The target is Excisionase from Comamonas, or possibly a single domain of it.

Target sequence: MKQTETATAATRDTVRTDPGQEPSVDWVLAEKYEELTGVTPMAVHNRRRAGVWLDGKHCAVVARRLYVNIKEADKWIQSQISPRRLA

Starting nanobody (VHH), numbered sequentially along the chain: QVQLVESGGGSVQAGGSLRLSCAASGSTSRIYLVGWFRQAPGKEREGVAALLRKRGTQYYADSVKGRFTVSLDNAKNTVYLQMNSLKPEDTALYYCAALEDTPDLTGLDVDDWYWGQGTQVTVSA

Predicted starting complex, target first:
């Protein structure tokens, strides 16, 4: 199940040439994401380390700060309630 | 420890409405996502609707979008599912579910959610 990360950086030819390319309104510090949602920065970090959240898509480290893309995080949550995720 | 108790299920004619309630008790402060899932006989359990507790963002399965509305009363720790324009295909056991944020968890595996016991919804043609 966890290895269906297949969504790893390897799928991946979604190579980001400019990590700051997304509009800044979509990207917030992990601490701000916690303020908005209750999800802690440690949980974000662990999702990133496990490959569940991908750099350049759901999260990014810029200048040693961890950021979350709110829109991509929302899409991920939507996907997690699907029947396939429960099976 | 979180305990979830559903109510509001029952039988209704197609086109009718029902409102499900799910009361949460226990240590609820870390719950960030709440929602409703359903399982029809012979089918896999599927997500119906969910709500991000603090922000209020709502998520819906395509099959119920526009007909069902999820909402939350934080003062009562109760999540609701308003089901309108019900169809026979909506017949299922409906489960309330809640997810805590824990630093050790990376995904939304079924074992990571708290689940209620379910409430039956039956829609007659």
């Amino acid at each position: 199940m966890k290895q269906t990360e297949t969504a790893t950086a390897a799928t991946r030819d979604t190579v980001r040439t400019d990590p700051g390319q997304e509009p800044s309104v979509d990207w917030v510090l992990a601490e701000k994401y916690e303020e908005l949602t209750g999800v802690t920065p440690m949980a974000v970090h662990n999702r990133r380390r496990a490959g569940v959240w991908l750099d350049g898509k759901h999260c990014a480290v810029v200048a040693r700060r961890l950021y979350v893309n709110i829109k991509e995080a929302d899409k991920w949550i939507q996907s997690q309630i699907s029947p396939r995720r429960l099976a | 420890q979180v305990q979830l108790v559903e109510s509001g299920g029952g039988s209704v004619q197609a086109g009718g409405s029902l409102r499900l309630s799910c009361a949460a008790s226990g240590s609820t402060s870390r719950i960030y996502l709440v929602g409703w899932f359903r399982q029809a006989p012979g089918k896999e359990r599927e997500g119906v609707a969910a709500l991000l507790r603090k922000r209020g963002t709502q998520y819906y399965a395509d099959s119920v979008k526009g007909r069902f509305t999820v909402s939350l009363d934080n003062a009562k720790n109760t999540v609701y599912l308003q089901m309108n324009s019900l169809k026979p295909e909506d017949t299922a056991l409906y489960y309330c579910a809640a997810l805590e944020d824990t630093p050790d968890l990376t995904g939304l595996d079924v074992d990571d959610w708290y689940w209620g016991q379910g409430t039956q919804v039956t829609v007659s043609a």

All structures and effects on binding described here come from prediction, and none has been measured.

## Variant 1: L52F

L52F, in the binder's CDR2, ranks worse than the starting design. Leu52 rests against the target's Thr37, whereas with phenylalanine the binder cannot be placed reliably. A rigid aromatic ring may be harder to fit beside Thr37 than an aliphatic chain. Leucine stays.

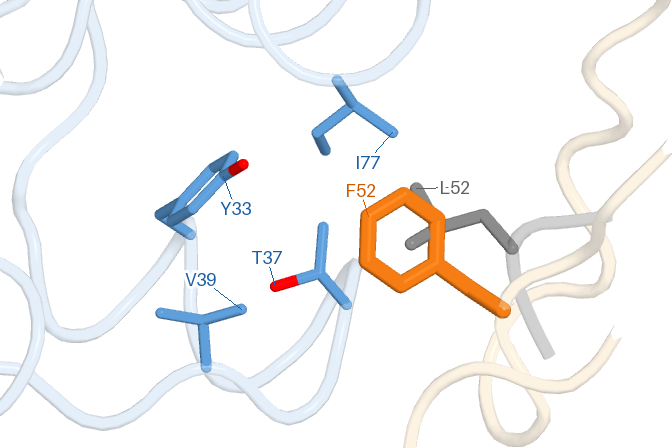
L52F near the target's Tyr33, Thr37, Val39 and Ile77, with the old side chain in gray, the new one in orange and target residues in blue. In every panel, a dashed line is a polar contact in that particular model; the text counts only contacts that most of the models share.

## Variant 2: Y59D and D109G

Y59D in CDR2 and D109G in CDR3 together rank far worse and are dropped. The binder's Tyr59 hydrogen-bonds to the target's Asp74 and lies against Asp74, Ile77 and Gln78, while its Asp109 has no consistent partner. The variant's binding mode is uncertain. Removing the ring and putting a negative charge near Asp74 is a plausible cause, though glycine could also loosen CDR3.

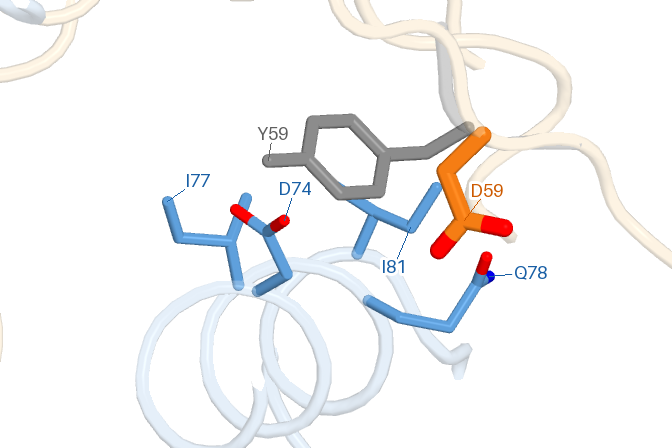
Y59D overlaid on the earlier design's pose, with the target's Asp74, Ile77, Gln78 and Ile81.

## Variant 3: T106Q and L108Y

The CDR3 pair T106Q and L108Y is predicted to be deleterious, so the starting design stands. Thr106 sits against the target's Asn46 and Arg47, and Leu108 against its Trp76 and Gln80. Both new side chains are larger and could crowd these surfaces, but the variant has no dependable pose to show which matters.

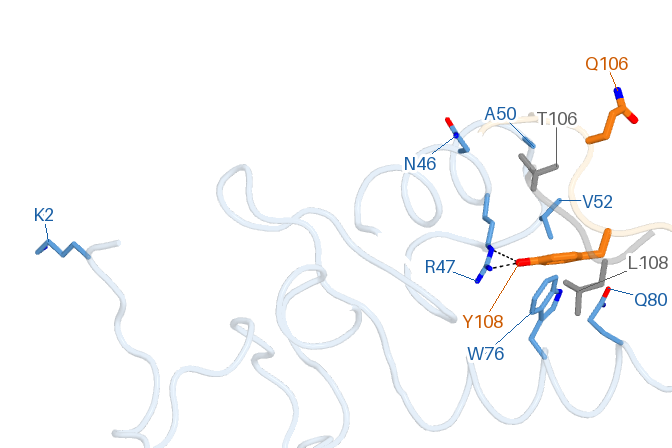
L108Y and T106Q with target residues including Asn46, Arg47, Trp76 and Gln80.

## Variant 4: G107Y

G107Y, also in CDR3, ranks better and becomes the best design so far. Gly107 only grazes the target's Trp76, whereas the tyrosine reaches Val52. Covering this hydrophobic side chain with a ring probably explains the gain, which comes even though the binder's Arg45 and Val110 lose contact with the target's Leu86.

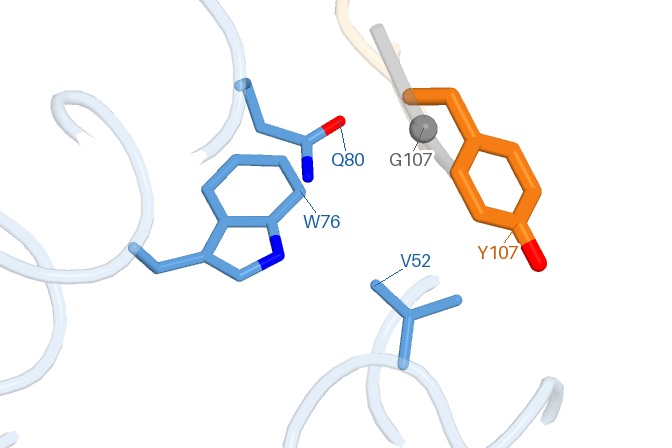
G107Y with the target's Val52, Trp76 and Gln80.

## Variant 5: P103D and T106Q

Combining P103D and T106Q in CDR3 is predicted to be beneficial, and both are carried forward. Asp103 keeps the backbone hydrogen bond that proline makes to the target's Asn46, adds a hydrogen bond to Thr40 and lies against Met42. Gln106 trades threonine's packing against Arg47 for glancing contact with Asn46, Arg47, Ala50, Val52 and Trp76. Elsewhere, the backbone hydrogen bond between the binder's Arg55 and the target's Leu36 disappears.

The bond to Thr40 is an appealing explanation, since a carboxylate can accept a hydrogen bond and proline's side chain cannot, but neither substitution is tested alone.

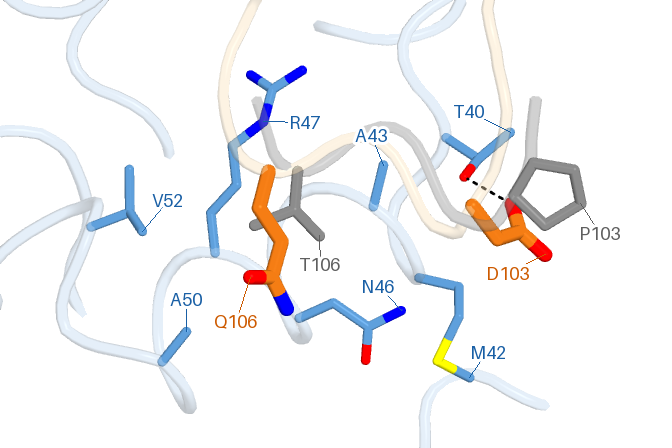
P103D and T106Q with target residues including Thr40, Met42, Asn46 and Arg47.

## Variant 6: L108V

With L108V in CDR3, the design ranks far worse than the best so far. Leu108 now nestles against the target's Trp76, Ile77 and Gln80, and its backbone hydrogen-bonds to Gln80. The valine variant has no well-defined placement. Valine is hydrophobic too, but shorter and branched nearer the backbone, so this site seems to depend on shape. Leucine is retained.

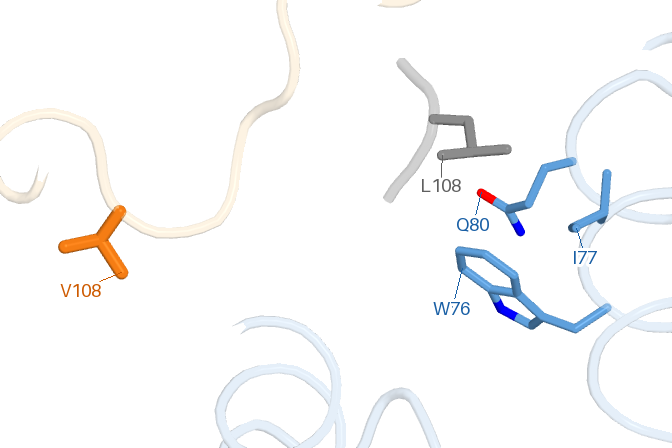
L108V overlaid on the earlier design's pose, with the target's Trp76, Ile77 and Gln80.

## Variant 7: L105F

L105F in CDR3 is predicted to be strongly deleterious and is discarded. Leu105 hydrogen-bonds through its backbone to the target's Arg47, whereas Phe105 merely brushes Ala43 and Arg47. The binder's Gln106 gains contact with the target's Asn46, but Leu108 loses its backbone bond to Gln80. Changing this side chain apparently shifts the loop enough to break backbone interactions along it.

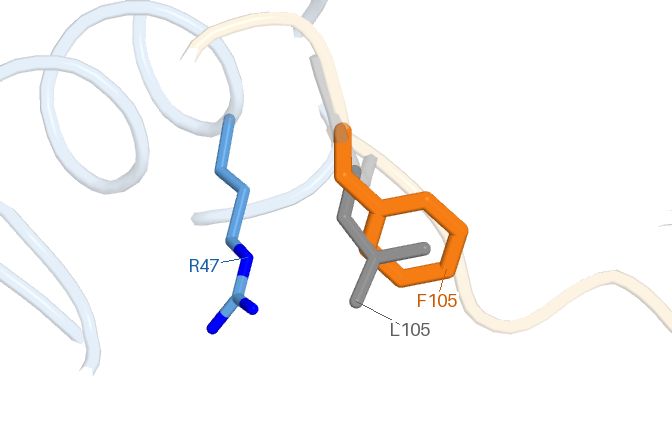
L105F beside the target's Arg47.

## Variant 8: L108P

Substituting L108P also ranks far worse, and Leu108 remains. Proline still meets the target's Gln80, but gives up Trp76, Ile77 and the backbone hydrogen bond. It lacks both leucine's reach and an amide hydrogen, which may account for these losses. Hydrogen bonds gained from the binder's Arg55 and Asp101 to the backbone of the target's Leu36 and Thr40, respectively, do not compensate.

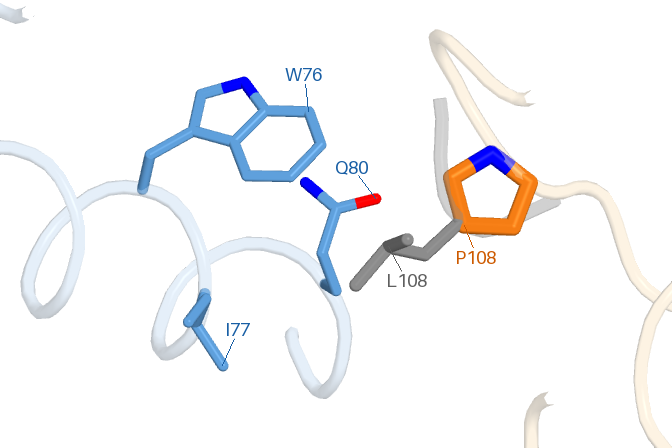
L108P with the target's Trp76, Ile77 and Gln80.

## Variant 9: Y59H and D101S

Y59H in CDR2, paired with D101S in CDR3, ranks worse, and neither is kept. His59 preserves packing against the target's Asp74, Ile77 and Gln78 and adds Ile81, but lacks tyrosine's hydrogen bond to Asp74. Ser101 bonds to the backbone of the target's Gly38, where Asp101 only skims Gly38 and Val39.

The binder's Gln106 gains contact with Asn46, while its Leu52 leaves Thr37 and its Leu108 loses the backbone bond to Gln80. The shorter ring may be unable to reach Asp74 with a hydrogen bond, but the effects of the two substitutions cannot be separated.

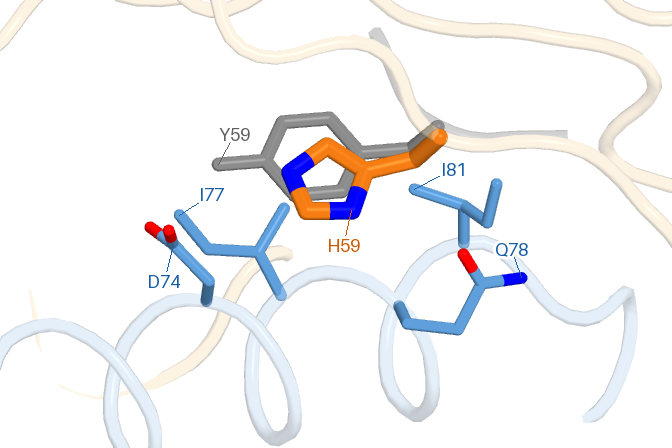
Y59H with the target's Asp74, Ile77, Gln78 and Ile81.

## Variant 10: Y59Q

On its own, Y59Q ranks far worse and is set aside. In place of Tyr59's contacts with the target's Asp74, Ile77 and Gln78, there is no trustworthy pose. Glutamine can donate a hydrogen bond, so polarity alone appears insufficient, and the broad, flat ring probably matters as well.

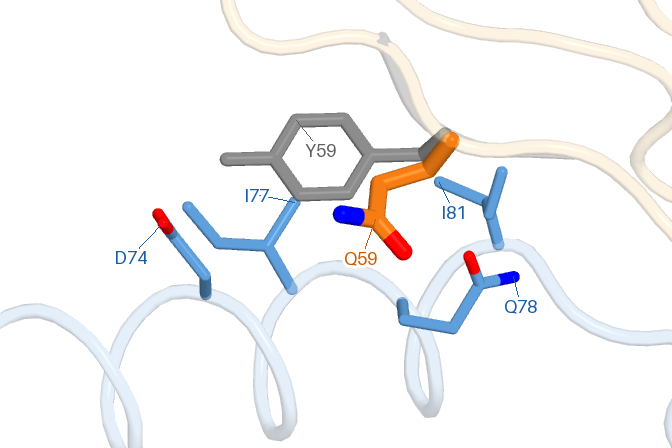
Y59Q overlaid on the earlier design's pose, with the target's Asp74, Ile77, Gln78 and Ile81.

## Variant 11: A50S and L105K

A50S in CDR2 with L105K in CDR3 is predicted to be strongly deleterious, leaving the best design unchanged. Ala50 touches the target's Ile81, and Leu105 makes its backbone bond to Arg47. The variant's position on the target is unresolved. Serine brings a hydroxyl to a hydrophobic contact and lysine brings a positive charge near an arginine, so either could be responsible.

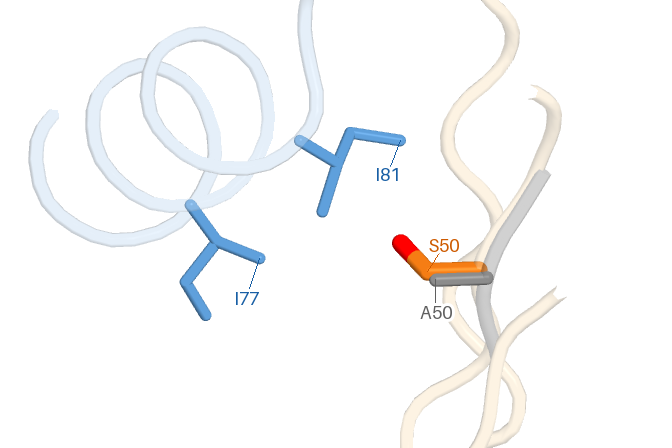
A50S overlaid on the earlier design's pose, with the target's Ile77 and Ile81.

## Variant 12: R55Y

The CDR2 substitution R55Y ranks far worse, so arginine stays. Arg55 makes only light contact with the target's Leu36, Thr37, Ile70 and Asp74, yet with tyrosine no convincing pose emerges. Such faint contacts do not explain so large an effect, although a flexible, positive side chain may suit the surroundings of Asp74.

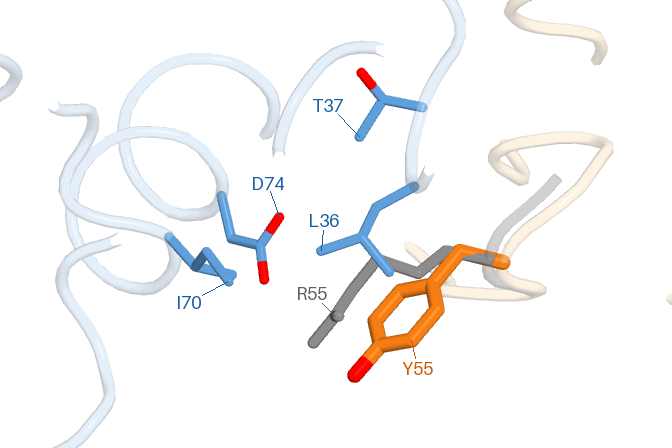
R55Y overlaid on the earlier design's pose, with the target's Leu36, Thr37, Ile70 and Asp74.

## Variant 13: L105H and Y107I

Together, L105H and Y107I in CDR3 rank far worse and are not adopted. His105 loses leucine's backbone bond to the target's Arg47 and just grazes Asn46. Ile107 has no lasting contact, whereas Tyr107 covers the target's Val52. The binder's Asp101 gains a bond to the backbone of Thr40, but the loop seems to have lost more important footholds, and either substitution could contribute.

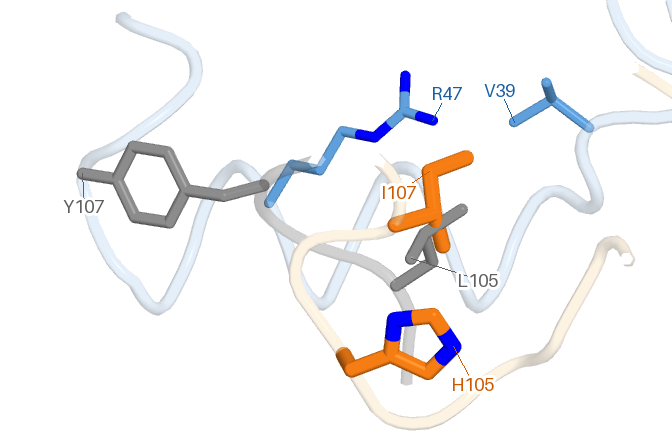
Y107I and L105H, with the old binder overlaid on the new pose, near the target's Val39 and Arg47.

## Variant 14: T57D and D104R

T57D in CDR2 and D104R in CDR3 are jointly predicted to be strongly deleterious, and both are dropped. Thr57 lies at the edge of the target's Asp74, and Asp104 at the edge of its Asn46. The variant cannot be positioned with confidence. Repulsion is possible at both sites, between Asp57 and the target's Asp74 and between Arg104 and the target's Arg47, but the contacts do not establish it.

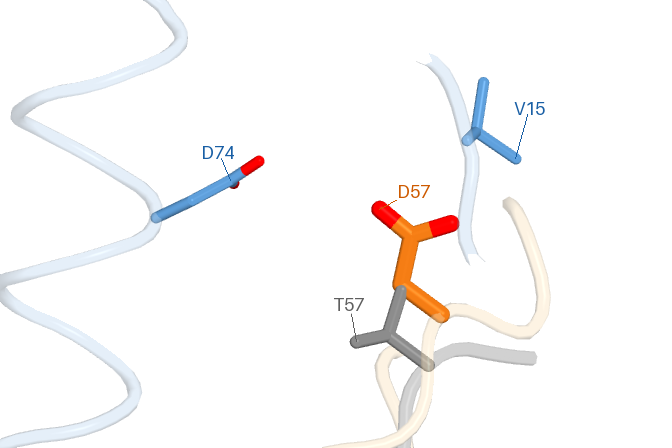
T57D with the target's Val15 and Asp74.

## Variant 15: D101F

D101F in CDR3 ranks better, giving a new best design so far. Asp101 makes only marginal contact with the target's Gly38 and Val39, while phenylalanine spreads across Val39, Thr40 and Ala43. These small, uncharged residues offer a largely nonpolar surface, which probably suits a hydrophobic side chain better than a carboxylate with no steady partner.

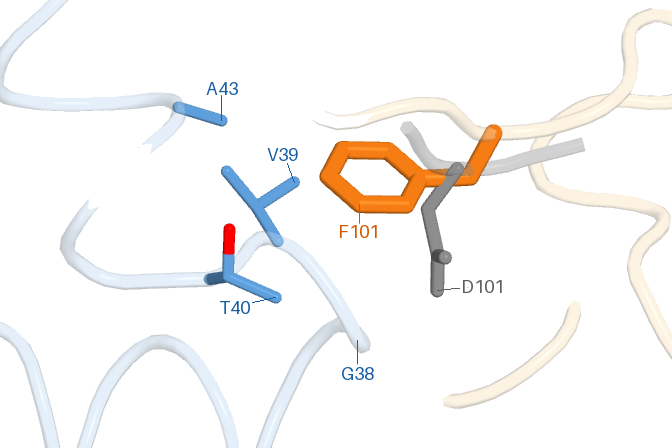
D101F with the target's Gly38, Val39, Thr40 and Ala43.

## Variant 16: Y59R

Introducing Y59R in CDR2 makes the design rank far worse, and tyrosine is kept. Tyr59 still bonds to the target's Asp74 and lies along Ile77 and Gln78, while the arginine variant has no reliable binding mode. Arginine could in principle pair with Asp74, but complementary charge apparently cannot replace the fit of the ring.

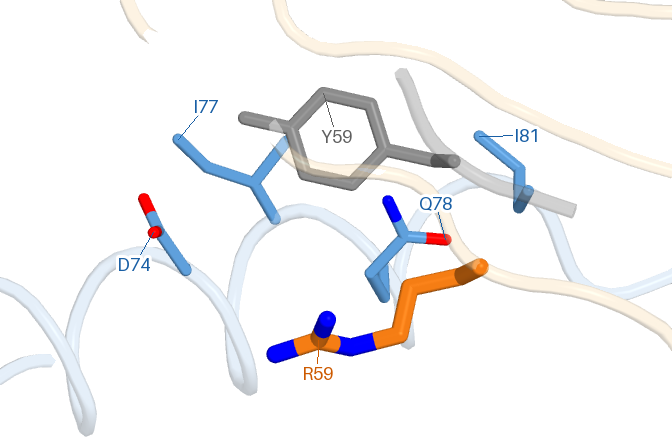
Y59R with the target's Asp74, Ile77, Gln78 and Ile81.

## Variant 17: Y59N

Y59N is likewise predicted to be strongly deleterious and is discarded. Of tyrosine's partners on the target, asparagine retains only Gln78, losing Ile77 and Asp74. The binder's Arg55 forms a salt bridge with Asp74 and a backbone bond with Leu36, without making up the difference. Asparagine is probably too small to span the surface that tyrosine covers.

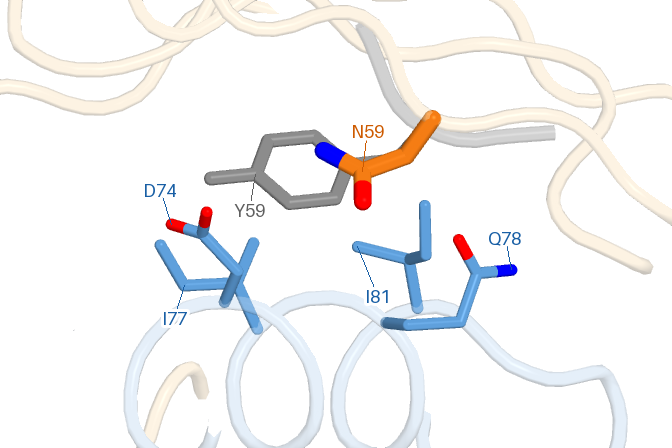
Y59N with the target's Asp74, Ile77, Gln78 and Ile81.

## Variant 18: K54R and F101I

K54R in CDR2 plus F101I in CDR3 is predicted to be neutral, so the best design so far stands. Like lysine, Arg54 lies against the target's Leu36 and Thr37, and it adds contact with Gly38 and hydrogen bonds to the backbone of Glu34 and Glu35. Ile101 meets the target's Gly38 and Val39 but gives up phenylalanine's contact with Thr40 and Ala43. The binder's Arg55 gains a salt bridge to Asp74. Gains in CDR2 may offset reduced coverage in CDR3, or both substitutions may simply be tolerated.

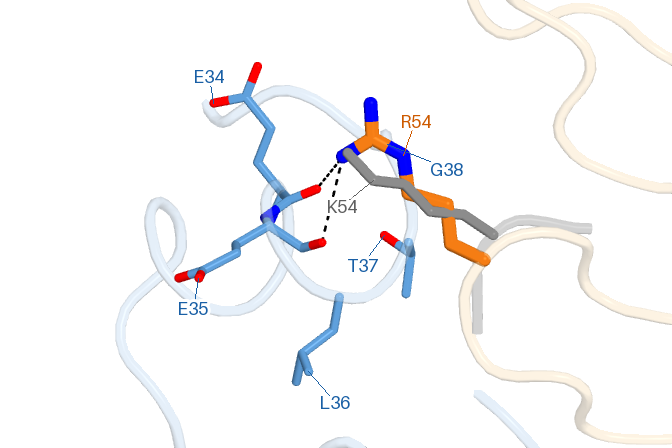
K54R with the target's Glu34, Glu35, Leu36, Thr37 and Gly38.

## Variant 19: L52M

L52M in CDR2 ranks about the same and is not carried forward. Methionine rests against the target's Thr37 just as leucine does. Taken with the poorer result for phenylalanine, this suggests that the site accepts a pliable, medium-sized hydrophobic chain more readily than a ring.

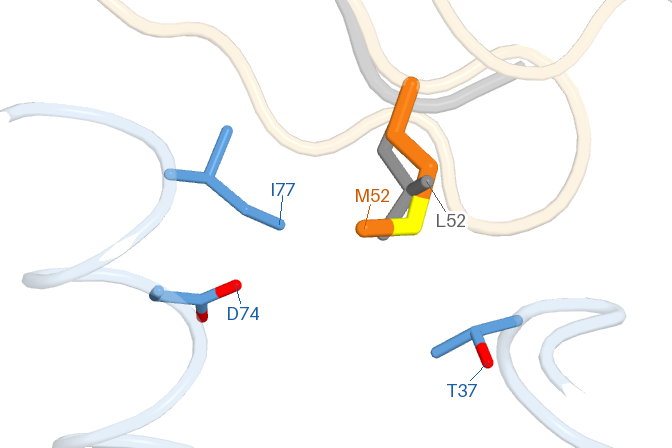
L52M with the target's Thr37, Asp74 and Ile77.

## The final design

The best design overall comes from variant 15 and carries D101F, P103D, T106Q and G107Y, all in CDR3. It ranks far better than the starting design, and its interface is predicted with confidence.

Final sequence: QVQLVESGGGSVQAGGSLRLSCAASGSTSRIYLVGWFRQAPGKEREGVAALLRKRGTQYYADSVKGRFTVSLDNAKNTVYLQMNSLKPEDTALYYCAALEFTDDLQYLDVDDWYWGQGTQVTVSA

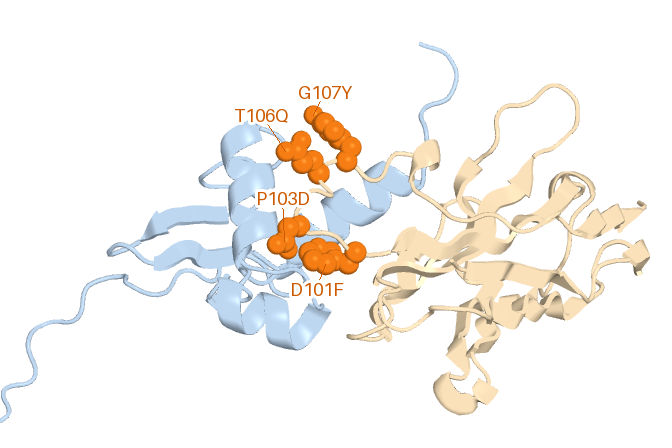
The whole final complex, with the target in pale blue, the binder in pale orange and the side chains that differ from the start as orange spheres.

## What this target wants from a binder

Along the target's helix from Asp74 to Ile81, the predictions favor tyrosine at binder position 59, combining a hydrogen bond to Asp74 with packing against Ile77 and Gln78. They also favor leucine at 108, fitted against Trp76, Ile77 and Gln80. The binder's Leu33 and Trp113 add hydrophobic contact with Ile77 and Ile81, respectively, and the backbone of its Gly47 and Tyr60 bonds to Ile81 and Gln78.

In the rest of CDR3, the predictions favor a hydrophobic side chain such as phenylalanine at 101, over the target's Val39, Thr40 and Ala43, and tyrosine at 107, over Val52. Asp103, which bonds to Thr40 and Asn46, is favored in combination with Gln106. Leucine at 105 appears to hold the loop so that its backbone can bond to Arg47. Beside the target's Thr37, either leucine or methionine serves at binder position 52.

The predictions argue against replacing Tyr59 with polar or charged residues, putting valine or proline at 108, and placing aromatic rings at 52, 55 or 105. Added acidic residues near the target's Asp74 also fare badly, though only paired substitutions test this. Across these variants, hydrogen bonds gained elsewhere do not make up for lost packing at binder positions 59 and 108.